# Editing a nanobody against a Pseudomonas OmpA-like domain

The target is an OmpA-like domain-containing protein from an unclassified Pseudomonas.

Target sequence: MVVITGHSDSSGDDQQNLELSRTRAVAVKDWIQQTLPNSCFVVRGAGATQPIAGNSTGEERAANRRVDIQLVKRVDRKDQMLSPLD

Starting nanobody, numbered sequentially along its chain: QVQLVESGGGLVQAGGSLRLSCAASRRSVKIESMAWFRQAPGKEREFVAKINLSDGSTTYGDSVKGRFTISRDNAEYLVYLQMDSLKPEDTAVYYCAAHPTILLGSRPIRVAYWGQGTQVTVSS

The two are predicted to dock like this:
């Protein structure tokens, strides 16, 4: 499972930041899907609610304008197929 | 795409030391830098340390400067965080991150791959 979360800096409107961050996450999901077409994706926008830097300088705001990707282990489908008691 | 695995977390007394490790499995993208972040319950994620993989330069958060050292093993895409003089305030989940630069259409998008984190608990 691939968890993709889009983020924005704190500038601008909260609703616009949420939508912008979601749009970023979808673009990255589409890019990853080209190499992982059979993966399960969780795609969301967090707006400006989860910063990793301050928002007072241009460099800090640039660090917050990001997409986070986390690969989470899943139950292997082959293991499920090899379990006769299912 | 990049898979990150952290290790080395645990329980340690104040004043003690731990070394965290992060291994990056490279698949389809070049990694420009690797970093450590931490997050305590109820707090925002905090930058800890970063290493640039092309020139070896390092940057540290103010709260850990002088106590923590980030380093790398060039042959293994391994990054270490040596944490010395640990304080109860250092208690957190520590996350490894890898930063490729990816261009999607006409826009550069900063992307970070994250591990699942390793718990560090510093008792007084």
């Amino acid at each position: 499972m691939v968890v993709i979360t889009g983020h924005s800096d704190s500038s601008g409107d909260d609703q616009q930041n949420l939508e912008l961050s979601r749009t970023r996450a979808v673009a990255v999901k589409d890019w990853i899907q080209q190499t992982l077409p059979n993966s399960c994706f969780v795609v969301r926008g967090a707006g400006a609610t989860q910063p990793i830097a301050g928002n007072s300088t241009g460099e800090e705001r640039a660090a917050n304008r990001r997409v986070d990707i986390q690969l989470v282990k899943r139950v292997d489908r082959k293991d499920q197929m090899l379990s006769p008691l299912d | 795409q990049v898979q990150l695995v952290e290790s080395g977390g645990g329980l340690v007394q104040a004043g003690g030391s731990l070394r965290l490790s992060c291994a990056a499995s490279r698949r389809s993208v070049k990694i420009e830098s690797m970093a450590w972040f931490r997050q305590a319950p109820g707090k925002e994620r905090e930058f800890v340390a970063k290493i640039n993989l092309s020139d070896g330069s390092t940057t540290y958060g103010d709260s850990v400067k002088g106590r923590f050292t980030i380093s790398r093993d060039n042959a293994e895409y391994l990054v270490y965080l040596q944490m010395d003089s640990l304080k109860p305030e250092d208690t957190a989940v520590y996350y490894c991150a890898a930063h490729p630069t990816i261009l999607l259409g006409s826009r550069p998008i900063r992307v970070a791959y994250w591990g699942q984190g390793t718990q560090v608990t510093v008792s007084s």

All structures and binding effects described here are computed predictions that only experiments could confirm.

## CDR3 along the target's helix and strand

The first variant combines Val29Ile in CDR1 with Leu104Ile in CDR3. Both original residues rest against the target's helix at Trp31, and Leu104 also meets target Val28. The pair is computed to be favorable and becomes the template, the best design so far, on which further edits are made. Ile104 keeps the helix contacts, Ile29 has no steady partner, and binder Ile109 gains target Val67. Isoleucine may fit the helix better, though neither edit can be credited alone.

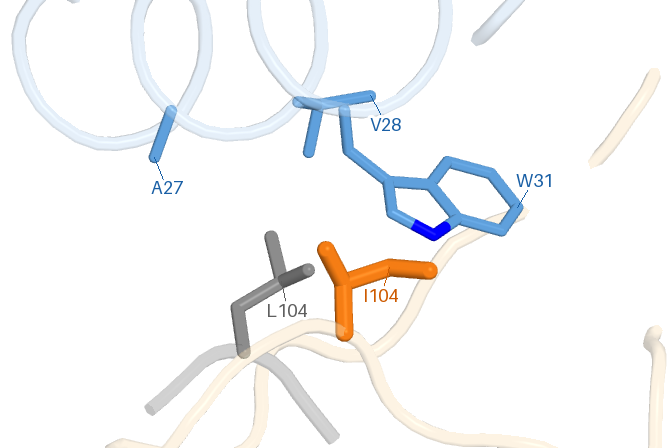
Leu104Ile beside target Ala27, Val28 and Trp31, with the old side chain gray, the new one orange and target residues blue. Dashes in these pictures mark polar contacts in a single prediction; a bond that most other predictions lack is treated as absent in the text.

Next come Arg27Asn, Ile109Leu, Val111Ile and Tyr113Arg. Arg27 in CDR1 has no steady contact, while in CDR3, Ile109 touches target Val28 and Val67, Val111 touches target Val28 and Ile69, and Tyr113 covers target Ile69 and Leu71. The calculation strongly disfavors this variant, and the template stands. No reliable binding pose emerges, so a charge placed on a nonpolar surface at position 113 is only one possible cause.

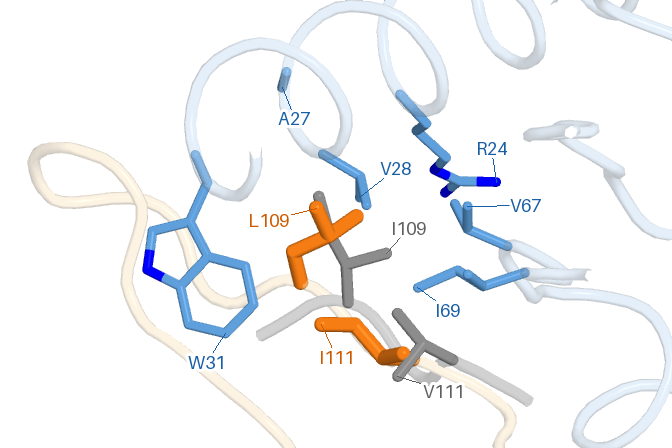
Ile109Leu and Val111Ile among target Arg24, Val28, Trp31, Val67 and Ile69.

Another variant joins Arg26Tyr and Arg27Val, at CDR1 positions without steady contacts, to Ile109Arg and Tyr113Lys, which replace residues lying on target Val28, Val67, Ile69 and Leu71. It is computed to be strongly unfavorable and is dropped. The nanobody cannot be placed with confidence, plausibly because burying arginine and lysine against hydrocarbon strips them of water without offering a countercharge.

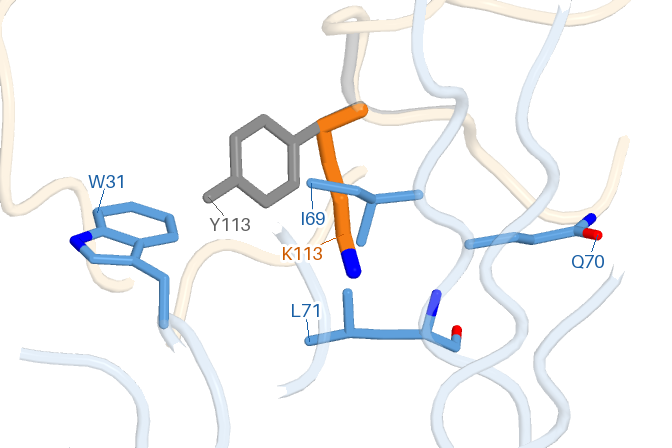
Tyr113Lys, overlaid on the template's pose, near target Trp31, Ile69, Gln70 and Leu71.

Arg27His, Ile102Val, Ile104Met and Ala112Ile are then made together. In this template Arg27 and Ile102 lack steady contacts, Ile104 touches target Val28 and Trp31, and Ala112 forms backbone hydrogen bonds with target Val67 and Ile69, as neighboring β-strands do. The combination is favored by the calculation and becomes the template. The edited positions keep the same contacts, while binder Arg45 gains target Ile52 and binder Arg110 gains target Arg66. Isoleucine, branched at its β-carbon, prefers strands more than alanine does and may steady the pairing, but its contribution is not isolated.

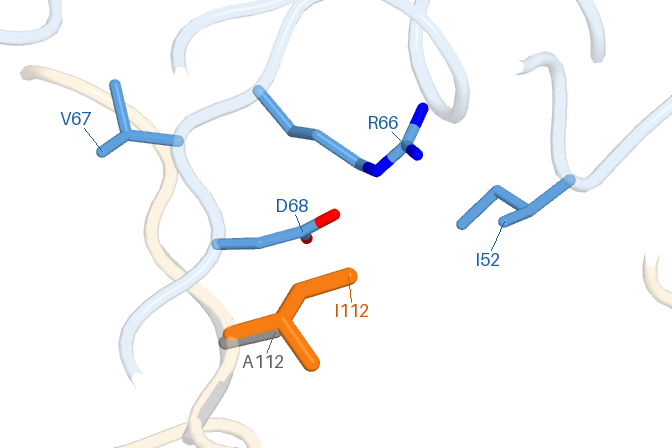
Ala112Ile beside target Ile52, Arg66, Val67 and Asp68.

## The strand pairing and its neighbors

Val111Trp and Ile112Tyr put aromatic rings into the paired segment, where Val111 touches target Ile69 and Ile112 supplies backbone hydrogen bonds. The result is computed to be strongly unfavorable, so neither edit is kept. There is no dependable pose to inspect, but the rings may be too bulky for the strands to meet properly.

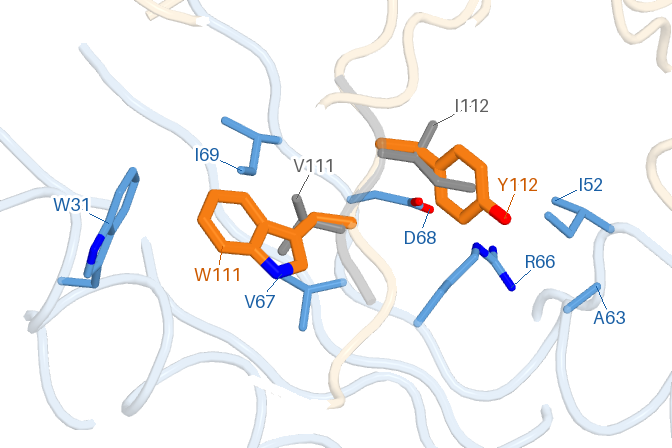
Val111Trp and Ile112Tyr among target Trp31, Ile52, Arg66, Val67 and Ile69.

The next variant carries Met104Pro, Gly105Ile, Ile112Val and Tyr113Trp. Met104 lies on target Val28 and Trp31, Gly105 has no steady partner, Ile112 pairs with the strand, and Tyr113 covers target Ile69 and Leu71. The calculation disfavors the set, leaving the template unchanged. Pro104 and Ile105 both touch target Trp31, but position 104 loses target Val28, while Val112 and Trp113 preserve their predecessors' contacts. Adding proline and removing glycine both restrict the backbone, which may distort the loop.

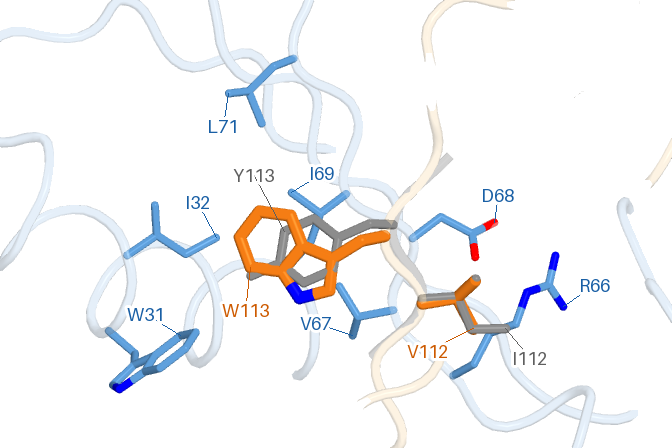
Ile112Val and Tyr113Trp near target Trp31, Val67, Asp68, Ile69 and Leu71.

Met104Phe, Arg107Tyr, Ile112Val and Tyr113Leu revisit the same helix and strand contacts, along with Arg107, which has no steady hold on the target. This variant is computed to be unfavorable and is set aside. Phe104 keeps the helix contacts and Val112 adds target Arg66, but Leu113 loses target Leu71. Leucine's shorter reach may contribute, although the other edits cloud the comparison.

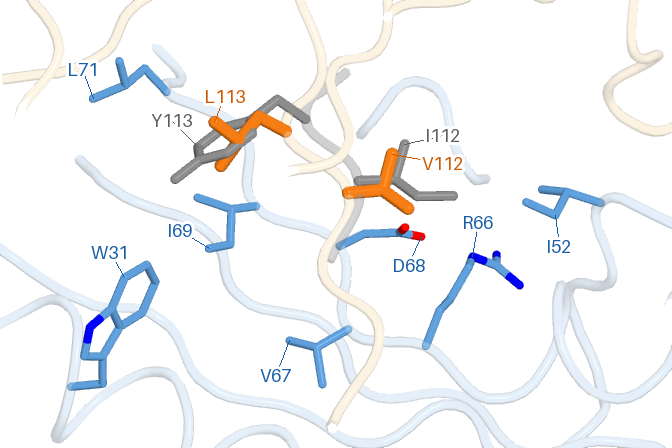
Ile112Val and Tyr113Leu near target Ile52, Arg66, Val67, Ile69 and Leu71.

Arg110Lys, Val111Arg, Ile112Tyr and Tyr113Trp rewrite a continuous stretch of CDR3. Arg110 leans on target Arg66 and bonds through its backbone to target Val67, and the others follow the strand to target Leu71. The variant is strongly disfavored by the calculation and is not retained. Its placement is uncertain, and either a charge facing target Ile69 or crowding by the larger rings could be responsible.

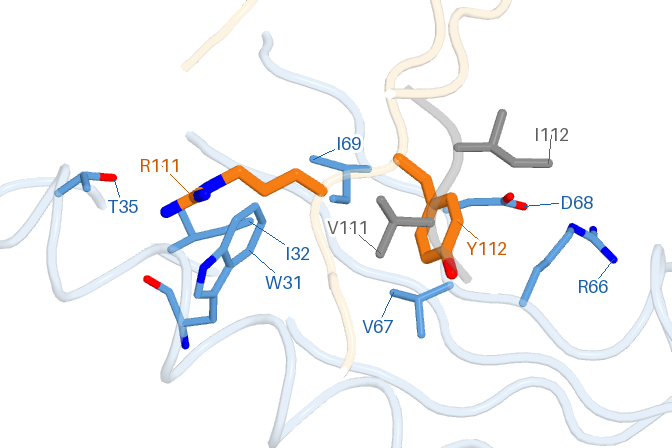
Val111Arg and Ile112Tyr, overlaid on the template's pose, near target Trp31, Ile32, Val67 and Ile69.

Arg110Asp reverses the charge beside target Arg66, while Tyr113Phe removes the hydroxyl from the ring on target Ile69 and Leu71. Together they are computed to be strongly unfavorable, and the template stays. Asp110 keeps its backbone bond but leaves target Arg66, and Phe113 no longer reaches target Leu71. An acid might seem a natural partner for arginine, yet no salt bridge appears, and lost packing at either position may explain the result.

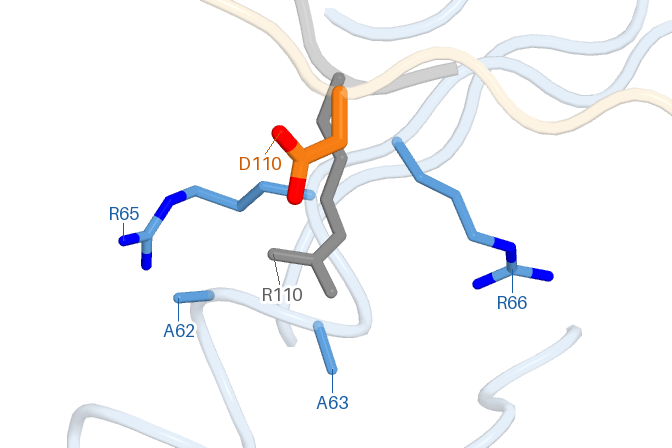
Arg110Asp beside target Ala62, Ala63, Arg65 and Arg66.

## The helix face and the adjoining strand

Met104Ile alone changes the residue on target Val28 and Trp31. The calculation favors it, and it enters the template. Ile104 touches only target Trp31, while binder Ile109 gains target Arg24 and binder Arg110 leaves target Arg66. The stiffer isoleucine may seat the loop better than flexible methionine. This also suggests that the earlier variant introducing Met104 owed its gain to its other edits.

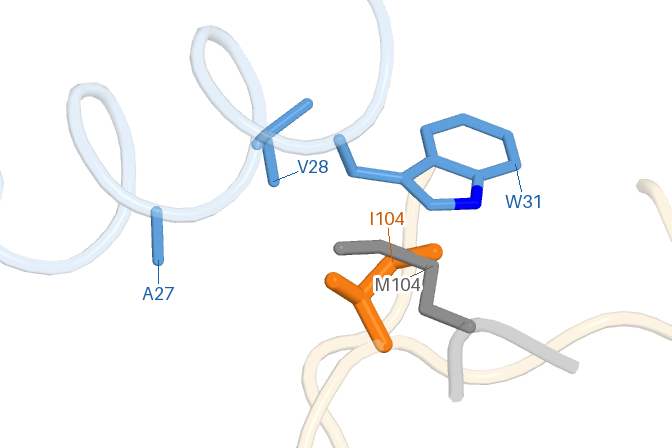
Met104Ile beside target Ala27, Val28 and Trp31.

Ile29Met, Arg110Lys, Val111Trp and Tyr113Trp follow. Ile29 just grazes target Trp31, Arg110 now hydrogen-bonds to the backbone of target Ala62, Val111 touches target Val28 and Ile69, and Tyr113 covers target Ile69 and Leu71. Computed to be strongly unfavorable, the variant is discarded. No trustworthy pose is found, as with the earlier variant containing Trp111, which hints that space between helix and strand is limited.

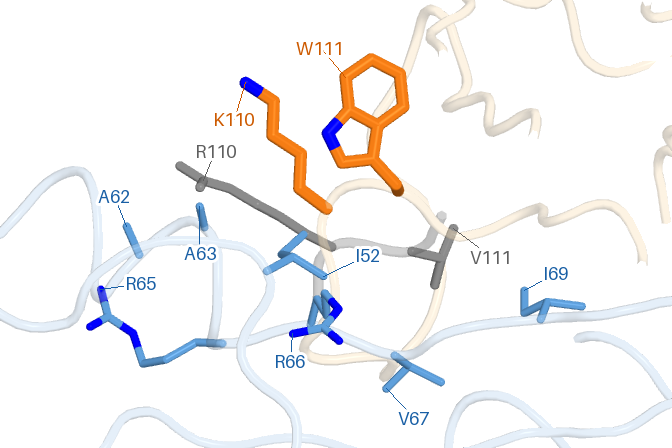
Arg110Lys and Val111Trp, overlaid on the template's pose, near target Ala62, Arg66, Val67 and Ile69.

Ile109Leu moves a methyl branch in the side chain touching target Arg24 and Val67. This edit is disfavored by the calculation, so Ile109 remains. Leu109 trades those partners for target Val28, which binder Val111 loses. Since the isomers are similarly hydrophobic, shape is the likely cause, with isoleucine better able to bridge helix and strand.

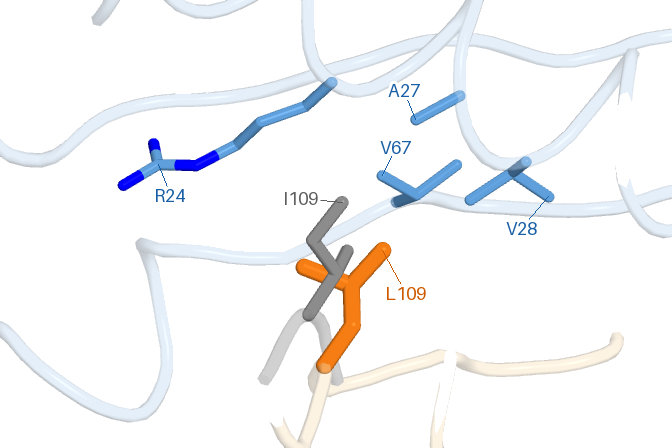
Ile109Leu among target Arg24, Ala27, Val28 and Val67.

Ile112Leu makes the same swap where the backbone bonds to target Val67 and Ile69. It is computed to be unfavorable and is not adopted. The hydrogen bonds survive, but binder Ile109 loses target Arg24 and binder Val111 loses target Val28, even as other contacts form. Leucine's weaker strand preference may let the segment shift.

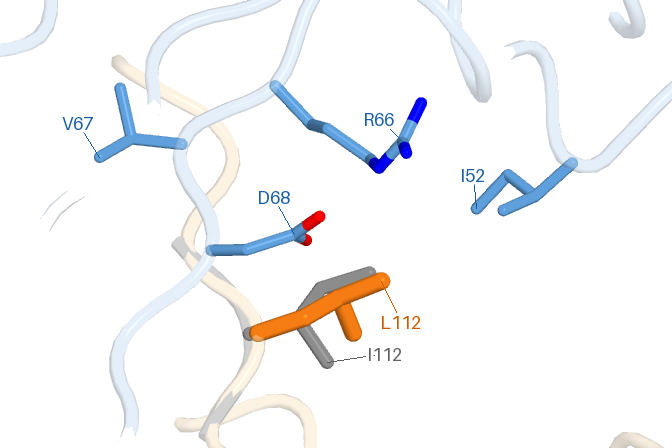
Ile112Leu beside target Ile52, Arg66, Val67 and Asp68.

Arg110Ile and Ile112Tyr alter residues that pair with the target's strand, with Arg110 also bonding to target Ala62. The calculation strongly disfavors the combination, and the template holds. Strand pairing persists, both new side chains meet target Arg66, and Tyr112 reaches target Ile52, but the bond to target Ala62 disappears. The added packing apparently fails to offset that loss or the cost of accommodating a ring.

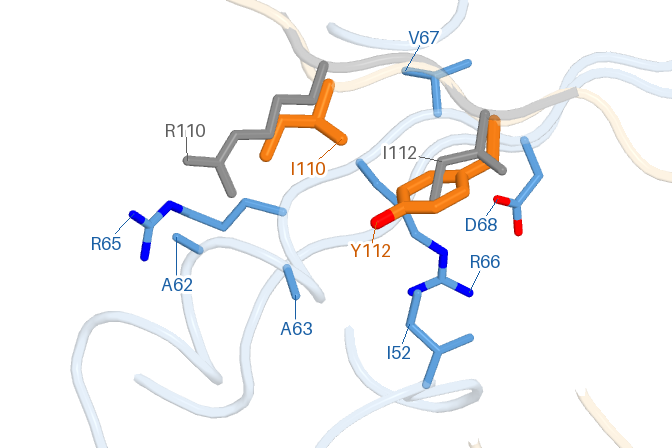
Arg110Ile and Ile112Tyr among target Ile52, Ala62, Arg66, Val67 and Asp68.

Asn52Arg changes a binder CDR2 residue without steady contacts, and Ile104Leu changes the one resting on target Trp31. This pair is computed to be unfavorable and is left behind. Arg52 finds no steady partner and Leu104 adds target Val28, while binder Ile109 loses target Arg24. The outcome fits a preference for isoleucine at 104, though the added charge may also matter.

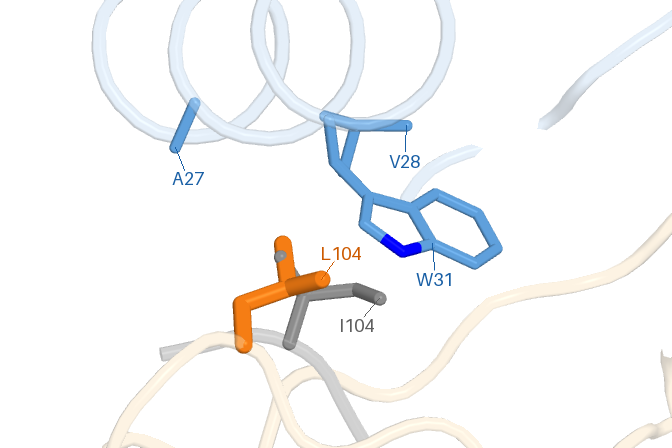
Ile104Leu beside target Ala27, Val28 and Trp31.

## The target's strand from Asp68 to Leu71

Tyr113Thr puts a small, β-branched residue in place of the ring covering target Ile69 and Leu71. It is strongly disfavored by the calculation, so tyrosine stays. Thr113 only brushes target Ile69 and misses target Leu71, and binder Gln1 loses target Trp31 and Ile32. Threonine suits strands, but it is probably too short to cover this nonpolar patch.

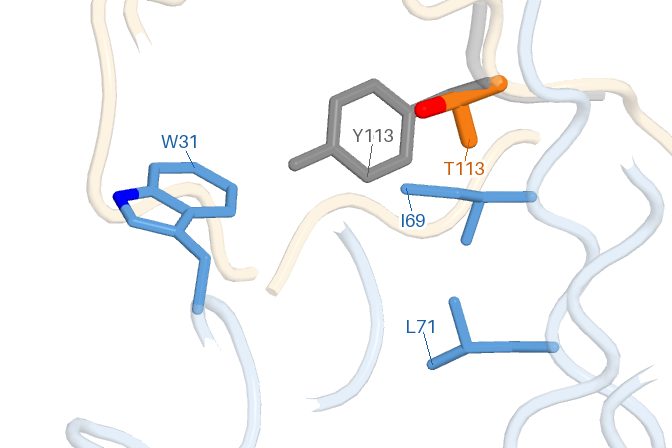
Tyr113Thr beside target Trp31, Ile69 and Leu71.

Ile104Val shortens the side chain on target Trp31, and Ile112Asp introduces an acid where the backbone pairs with target Val67 and Ile69. The variant is computed to be unfavorable and does not replace the template. Val104 touches target Val28 and Trp31, while Asp112 keeps the backbone bonds but sits close to target Asp68. Repulsion between the acids is a plausible cause, though it cannot be separated from the edit at 104.

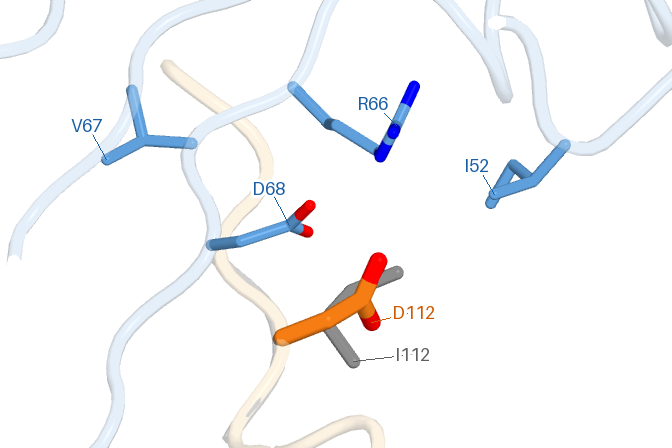
Ile112Asp beside target Ile52, Arg66, Val67 and Asp68.

## The whole interface

The best design carries Arg27His, Val29Ile, Ile102Val, Leu104Ile and Ala112Ile. The calculation strongly favors it over the starting nanobody, and its interface is predicted with moderate confidence.

Final sequence: QVQLVESGGGLVQAGGSLRLSCAASRHSIKIESMAWFRQAPGKEREFVAKINLSDGSTTYGDSVKGRFTISRDNAEYLVYLQMDSLKPEDTAVYYCAAHPTVLIGSRPIRVIYWGQGTQVTVSS

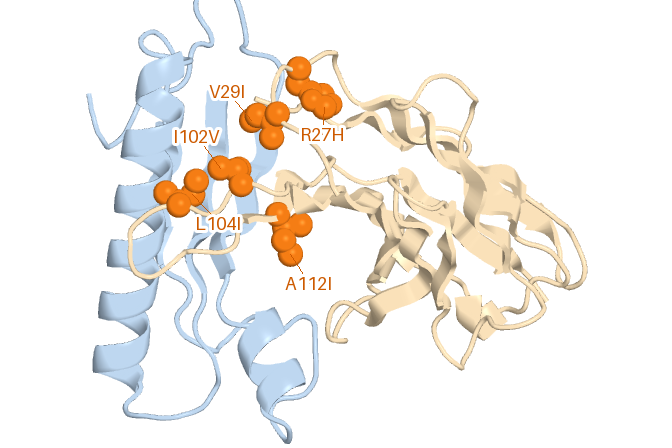
The final complex, with the target pale blue, the binder pale orange and side chains that differ from the start as orange spheres.

The predictions favor a binder that pairs with the target's strand, using the backbones of binder residues 110, 112 and 114 to bond with target Val67 and Ile69. Isoleucine is preferred to leucine at 112, probably for its strand-forming shape. Arginine at 110 can also reach the backbone of target Ala62, although it is never replaced on its own. Unedited framework residues extend the interface, including Trp114 on target Ile52 and Asp68.

Around this pairing, the predictions favor closely fitted nonpolar contacts: Ile104 on target Trp31, Ile109 between target Arg24 and Val67, compact Val111 between target Val28 and Ile69, and the ring of Tyr113 across target Ile69 and Leu71.

Single edits argue against methionine at 104, leucine at 109 or 112, and especially a small residue such as threonine at 113. Combined edits suggest, less firmly, avoiding charges at 109, 111 and 113, large rings at 111 and 112, replacement of Arg110, and an acid beside target Asp68.